# Fitting a nanobody to a glyoxalase-family protein

A site made largely of loops poses a mixed chemical problem: a binder must cover scattered nonpolar side chains while leaving neighboring backbone groups satisfied, by hydrogen bonds or by water. Such a site, bordered by a helix and a strand, is found on the glyoxalase/fosfomycin resistance/dioxygenase domain-containing protein from Robiginitomaculaceae. The binder is a 120-residue nanobody (VHH). All structures here, and all gains, losses and neutral results, are computed rather than measured.

Target sequence: MHGLRLNQVTLGAIDFAASVLFYQNLGLKLIVDSAPRYARFEFPASAEVSDPATLSLHGVEAGWTAPADWPLIYFEVDDVAEFLTDAGIVPLASPEMKSYLWEEADILDPSGNKIRIFKAGAARRFPPWRID

Starting nanobody: QWQLVESGGGLVQAGGSLRLSCTASGFSVSNKLMGWYRQTAGNEREWVALILGGGGTEYADSVKGRFTISRDNAKNTVYLQMNSLKPEDTAVYYCTAQVYTKSLPPGQYWGQGTPVTVSS

Predicted complex (target, then binder):
């Protein structure tokens, strides 16, 4: 009946131009450019994702600080170490397989926004302990 | 053309202090995500301290309360003040910067490292 979807995350950007280049380097496609106040990106589409999510940046002042703990933002990839190597990014700690069957590594964007790069595959929605 | 040059490493007794410096050329340290990683033999580089574009700082748990990162834009330099040093702080310390400008290839830039040895 009503389509509820989680479609966009919005992040602060201190050095707006650097933040735009960062997300383009991760593989996002810039689709709205209203620098230095606003930009919107589309995540890559795939055979399994025909209506990809978006990310937006809002320009903020140099004194702004990204939230350290919550909310925690996750970007799923096919291979965590390979993605990070291809992007030229060293994570805060090496990728680690978690007991809940997700492999994870945390990175920071130029403004200090924390992003968890992860691979979960089927375990994201269908872990062995899924109810029902 | 860019460069990150670390200095201030050396041999120090446990409980002692060192201040590491990282001077950039070819780009401004202002508003950049910069920091320090360290590496012991046979291990991957591990995060130590970061200074964010907005001036906020983050520290690995193992150094919290003992190490302080700061930035001097006028000298184009980032510092790591290391107090209450322990033998487990022995490593090669690397300065790093995230540089995303049109004038340089985007990515993470590294210095050549400065060795720190903490003796008991």
């Amino acid at each position: 009946m009503h389509g509820l979807r989680l479609n966009q995350v919005t992040l602060g950007a201190i050095d707006f131009a650097a933040s735009v280049l960062f997300y383009q380097n991760l593989g996002l496609k810039l689709i709205v450019d209203s620098a230095p106040r606003y930009a919107r990106f589309e995540f890559p589409a795939s055979a399994e994702v025909s209506d990809p999510a978006t990310l937006s940046l809002h320009g903020v002042e140099a004194g702004w600080t990204a939230p350290a703990d919550w909310p925690l933002i996750y970007f799923e990839v096919d291979d965590v170490a390979e993605f990070l190597t291809d992007a030229g990014i060293v994570p805060l700690a090496s990728p680690e397989m978690k007991s809940y069957l997700w492999e994870e590594a945390d990175i920071l964007d130029p403004s200090g926004n924390k992003i968890r790069i992860f691979k979960a595959g089927a375990a994201r929605r269908f872990p062995p302990w899924r109810i029902d | 053309q860019w460069q990150l040059v670390e200095s201030g490493g050396g041999l120090v007794q446990a409980g002692g202090s060192l201040r590491l410096s990282c001077t950039a050329s070819g780009f401004s340290v202002s508003n950049k995500l910069m920091g320090w990683y360290r590496q012991t033999a046979g291990n991957e580089r591990e995060w130590v301290a970061l200074i964010l574009g907005g001036g906020g700082t983050e520290y690995a748990d193992s150094v919290k309360g003992r190490f302080t990162i700061s930035r001097d834009n006028a000298k184009n330099t980032v510092y790591l003040q290391m107090n209450s040093l322990k033998p487990e702080d022995t490593a090669v310390y690397y300065c790093t910067a995230q540089v995303y400008t049109k004038s340089l290839p985007p990515g993470q830039y590294w210095g050549q490292g400065t060795p720190v040895t903490v003796s008991s």

Numbering is sequential along each chain, not by an antibody scheme. Target residues are always marked as such; all others belong to the binder.

Initially, Y100 in CDR3 nestles among target A18, L21, F22, N25 and P110. L33 meets target L108, and L52 meets target G112. From the framework, Y37 and W110 cover target V90, W47 rests on target L92, and E44 hydrogen-bonds to target S94. Each candidate is made from and compared with the current lead, beginning with this design.

## Candidate 1

Q98R: predicted to be a far worse binder. Q98 in CDR3 hydrogen-bonds to the backbone of target L108, whereas the arginine variant has no reliable docking arrangement. A long, charged side chain may be hard to bury here. The starting design stays.

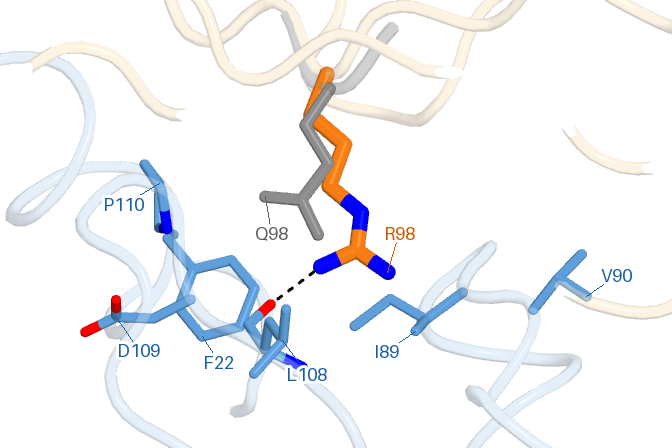
Q98R near target F22, L108 and P110, with the old side chain gray, the new one orange and target residues blue. Only one of the repeated predictions is pictured each time, with dashes for its possible hydrogen bonds; a bond that most other predictions lack is treated as absent in the text.

## Candidate 2

The modelled grip of the G55Q/Y100V variant loosens greatly, and its placement becomes uncertain. G55 in CDR2 only grazes target A62, while Y100 lies against the target helix. Losing the aromatic ring is a plausible cause, but the two mutations cannot be separated. Neither is kept.

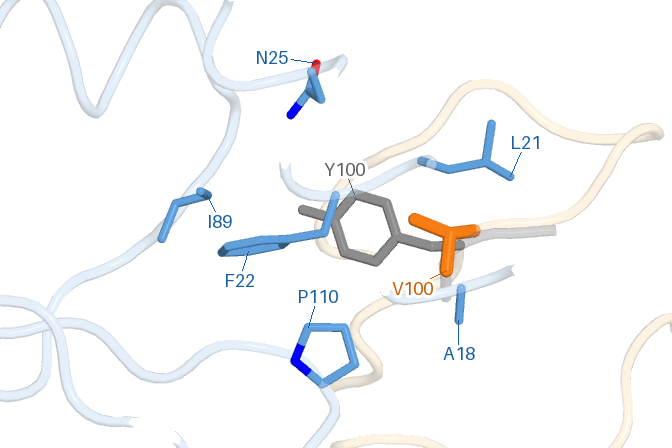
Y100V with target A18, L21, F22, N25 and P110.

## Candidate 3

According to the prediction, S30R makes the binder no better or worse at holding the target. Neither residue makes a lasting contact from this CDR1 position, and serine is retained.

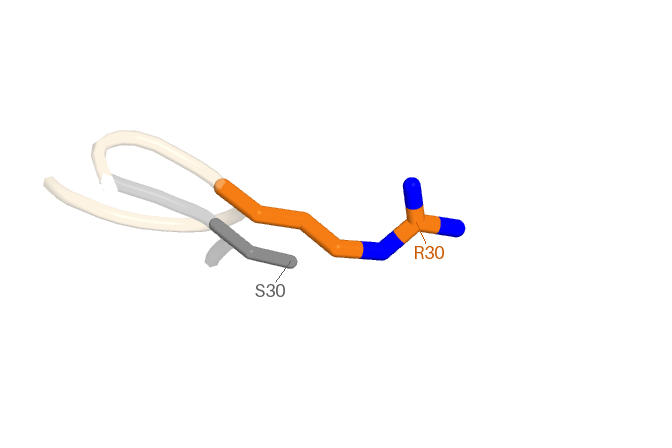
S30R, with no target residue near enough to draw.

## Candidate 4

For G54V/Q108L, the computed effect on binding is strongly unfavorable. G54 in CDR2 skims target I14, A62, G63 and W64, and Q108 in CDR3 skims target G88, I89 and V90. The variant yields no trustworthy complex and is dropped. Valine may crowd its loop, or leucine may suit the nearby backbone less than an amide does.

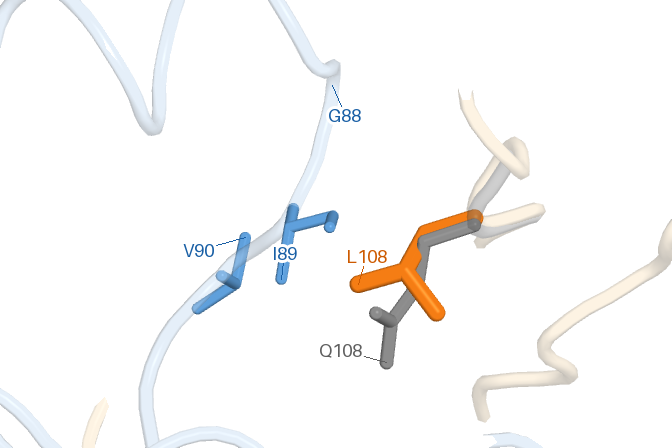
Q108L, laid onto the earlier design's pose, beside target G88, I89 and V90.

## Candidate 5

G56S: essentially no change in predicted binding. Serine brings this CDR2 position into faint contact with target T65, apparently too little to matter, and is not adopted.

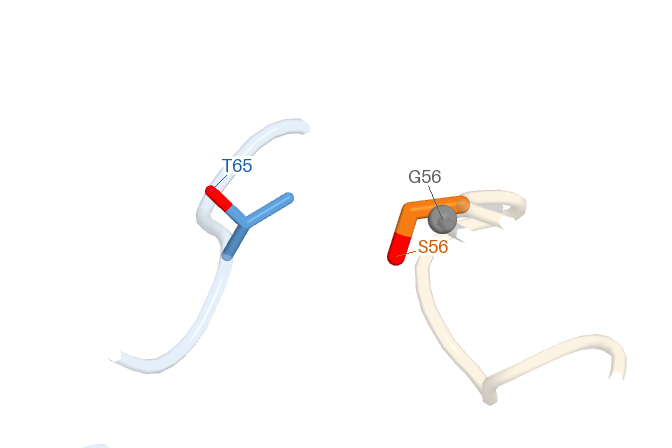
G56S beside target T65.

## Candidate 6

The grip of the Q108K variant is expected to loosen sharply. Glutamine lies lightly against target G88, I89 and V90, yet with lysine the binder cannot be placed confidently. An amide may suit this stretch better than a positive charge, so glutamine stays.

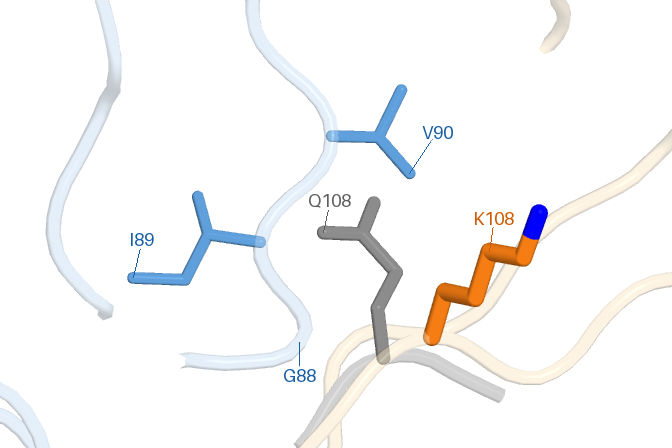
Q108K facing target G88, I89 and V90.

## Candidate 7

In the model, G54L makes the binder worse at holding the target, with no dependable bound arrangement. Glycine already brushes target I14 and the target A62–W64 loop, suggesting little room for a side chain. Its backbone flexibility may also matter. The current lead is unchanged.

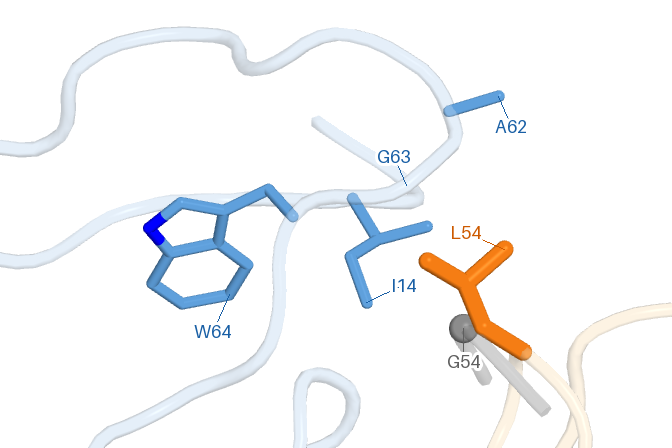
G54L near target I14, A62, G63 and W64.

## Candidate 8

M34A/E58R has a strongly favorable predicted effect on binding and becomes the current lead. In CDR2, E58 hardly reaches target A68, whereas R58 lies against it and hydrogen-bonds to the backbone of target A66. Arginine offers both reach and donor groups suited to a backbone carbonyl. Elsewhere, P106 settles on target N25, and Q108 gains a hydrogen bond to the backbone of target V90. Position 34 in CDR1 has no stable contact before or after, although an indirect contribution remains possible.

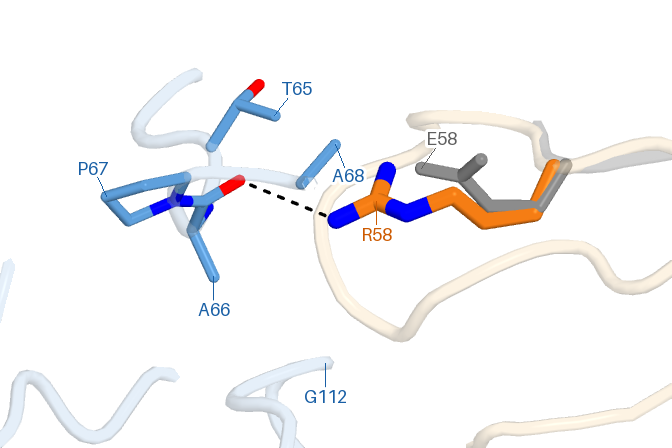
E58R along target T65, A66, P67 and A68.

## Candidate 9

N31K/R58E: a much worse binder by computation, and not carried forward. Returning to glutamate removes the contacts with target A66 and A68. In CDR1, K31 grazes target D15 as asparagine does, adding only a glancing contact with target P110. Position 58 is therefore the likelier cause.

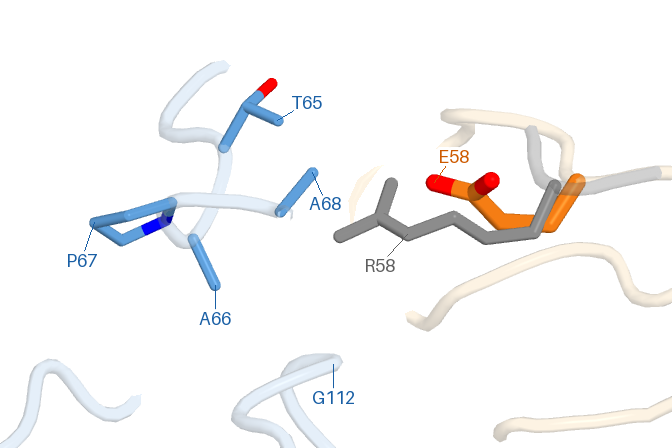
R58E beside target A66, P67 and A68.

## Candidate 10

The predicted grip of the N31Q/Y100P variant weakens greatly, and it is set aside. Proline reduces the tyrosine's broad packing to a touch on target L21, while Q31 remains peripheral near target D15 and A62. K32 gains a salt bridge to target D15, but Y37 loses a hydrogen bond to the backbone of target P91. As in candidate 2, the ring appears important without being tested alone.

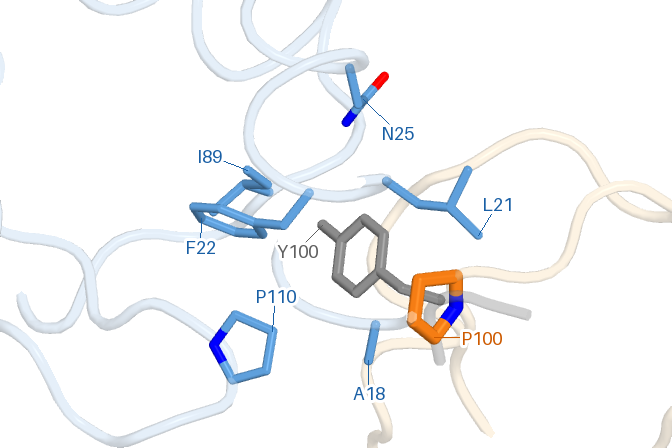
Y100P with target A18, L21, F22, N25 and P110.

## Candidate 11

According to the prediction, R58E/K102R leaves the binder far less able to hold the target, so neither mutation is kept. Position 102 in CDR3 merely brushes target L21 with either residue, while E58 again loses hold of target A66 and A68. Reversions with different partners now point to the value of R58.

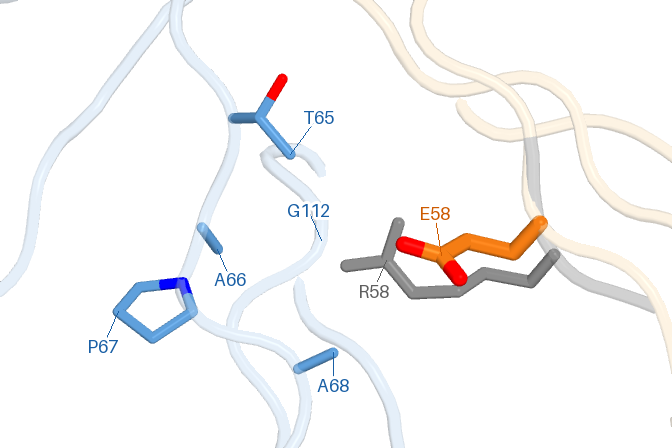
R58E near target T65, A66, A68 and G112.

## Candidate 12

The computed effect of P106A on binding is about nil. Alanine gives up this CDR3 proline's packing against target N25, which suggests that the contact is dispensable. The current lead stands.

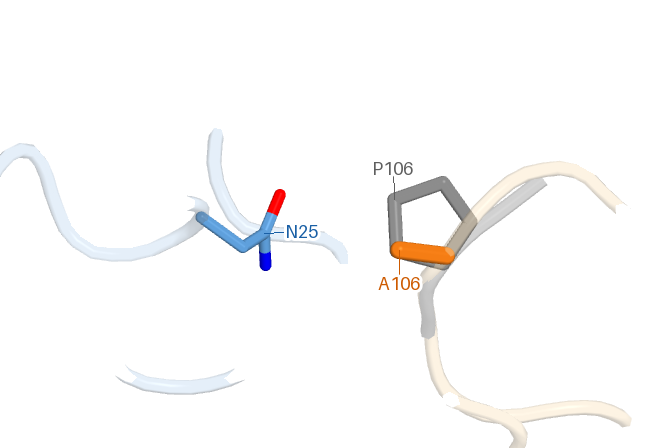
P106A beside target N25.

## Candidate 13

K102W/P106E: expected to be a worse binder, and not adopted. Despite its size, W102 only skims target L21, and E106 leaves target N25. Q108 loses its hydrogen bonds to the backbone of target G88 and V90. A salt bridge from K32 to target D15 and a main-chain hydrogen bond between W47 and target L92 appear, but seemingly do not compensate.

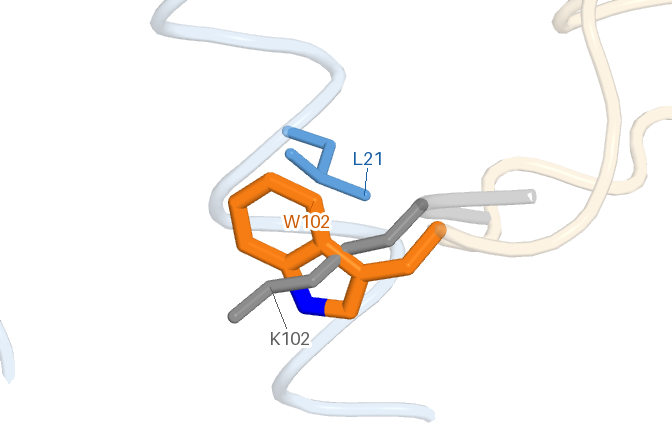
K102W beside target L21.

## Candidate 14

The modelled grip of the R58K/G107Y variant slackens greatly, and the current lead is retained. K58 rests on target L108 instead of engaging target A66 and A68, hinting that positive charge alone cannot replace arginine. Y107, like glycine, scarcely meets target G88, but could also strain CDR3.

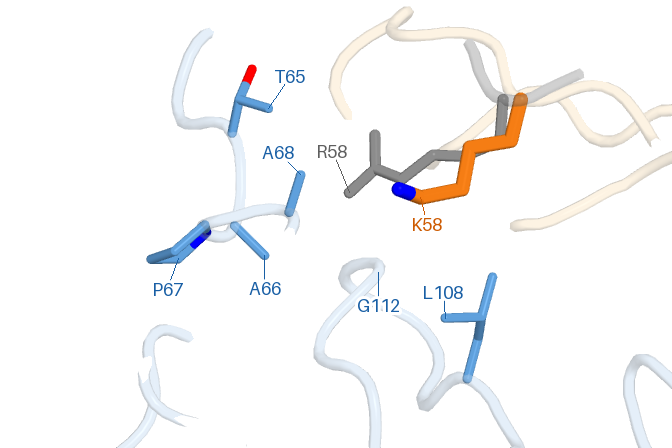
R58K with target A66, A68 and L108.

## Candidate 15

Q98M/P106S is predicted to make the binder better at holding the target, and becomes the current lead. M98 trades a hydrogen bond to the backbone of target L108 for packing against target F22, D109 and P110. A flexible, uncharged side chain plausibly suits this partly nonpolar patch, where arginine fares badly.

S106 leaves target N25 and grazes target L21. W47 gains a main-chain hydrogen bond with target L92, while those from Y37 to target P91 and Q108 to target G88 disappear. The neutral P106A result points toward methionine as the contributor, though neither mutation is isolated.

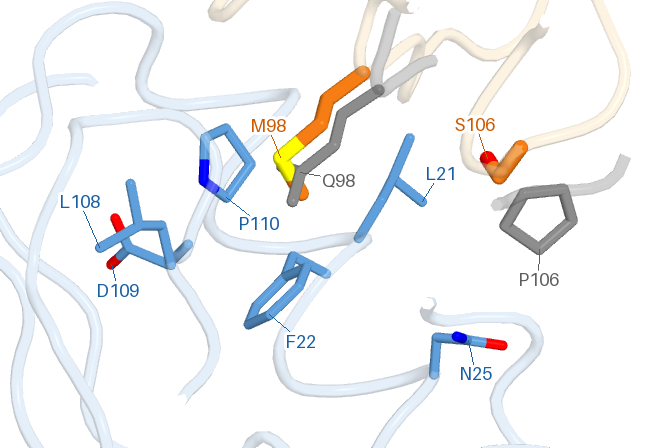
Q98M/P106S with target L21, F22, N25, D109 and P110.

## Candidate 16

For G53P, the computed effect on binding is favorable, and this candidate becomes the current lead. Glycine makes only marginal contact with target I14 and A62, whereas proline sits against target I14 and S111. Its ring adds nonpolar surface and may also stiffen CDR2 in a suitable shape.

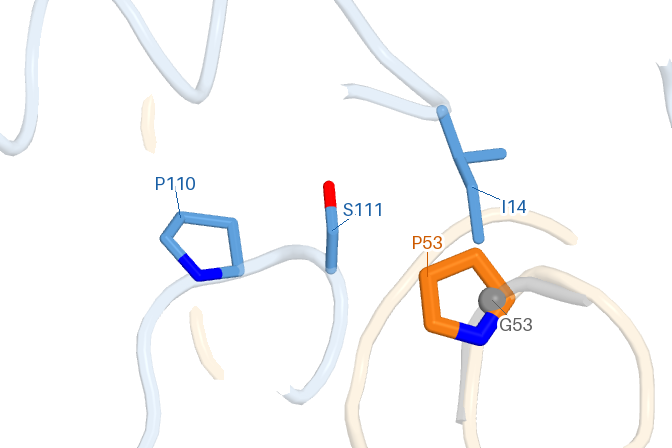
G53P near target I14, P110 and S111.

## Candidate 17

L33I/S106G: a worse binder in the prediction, and not kept. In CDR1, isoleucine preserves leucine's contacts with target L108 and P110. G106 skims target N25 and target A87–I89, while P105 gains packing on target N25 and Q108 on target V90. However, M98 loses target F22, D109 and P110. Either the altered branching at 33 or a looser CDR3 could displace it.

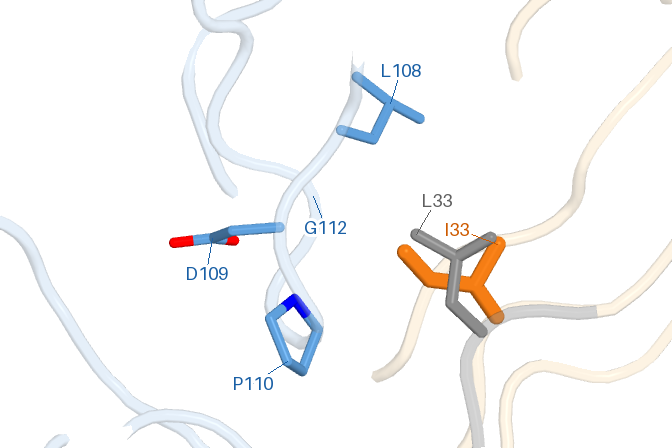
L33I with target L108, D109, P110 and G112.

## Candidate 18

The grip of the G54S/S106D variant is predicted to loosen, so the current lead remains. S54 gains packing against target G63 and a hydrogen bond to target T65, while D106 grazes target L21 just as serine does. These contacts do not explain the loss, although it fits a preference for glycine at 54.

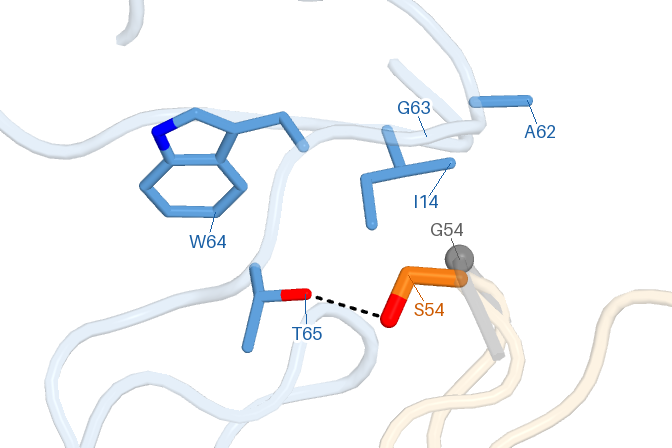
G54S near target I14, G63, W64 and T65.

## Final design and target preferences

The best design is candidate 16, carrying M34A/G53P/E58R/Q98M/P106S. It is predicted to bind far better than the starting nanobody, with a confidently modelled interface.

Final nanobody: QWQLVESGGGLVQAGGSLRLSCTASGFSVSNKLAGWYRQTAGNEREWVALILPGGGTRYADSVKGRFTISRDNAKNTVYLQMNSLKPEDTAVYYCTAMVYTKSLPSGQYWGQGTPVTVSS

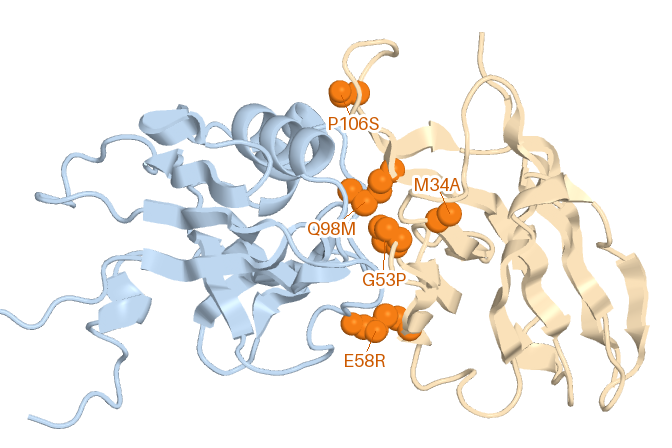
The final complex, with the target pale blue, the binder pale orange and side chains that differ from the start as orange spheres.

The predictions favor a largely nonpolar center. Aromatic Y100 covers target A18, L21, F22 and P110, with flexible M98 alongside. Leucines at 33, 50 and 52 together cover target L108, P110 and G112, and compact P53 meets target I14 and S111. The framework extends the interface through Y37, W47 and W110 on target V90 and L92, and E46 on target A93.

The favored polar contacts go to the target's backbone: R58 to target A66, Y37 and Q108 to target V90, and the W47 main chain to target L92.

The predictions disfavor arginine at 98, lysine at 108 and leucine at 54. On the less direct evidence of paired mutations, they also favor keeping G54, R58 and Y100. Peripheral changes such as S30R and G56S offer no expected benefit, and a new salt bridge or hydrogen bond does not by itself signal stronger predicted binding.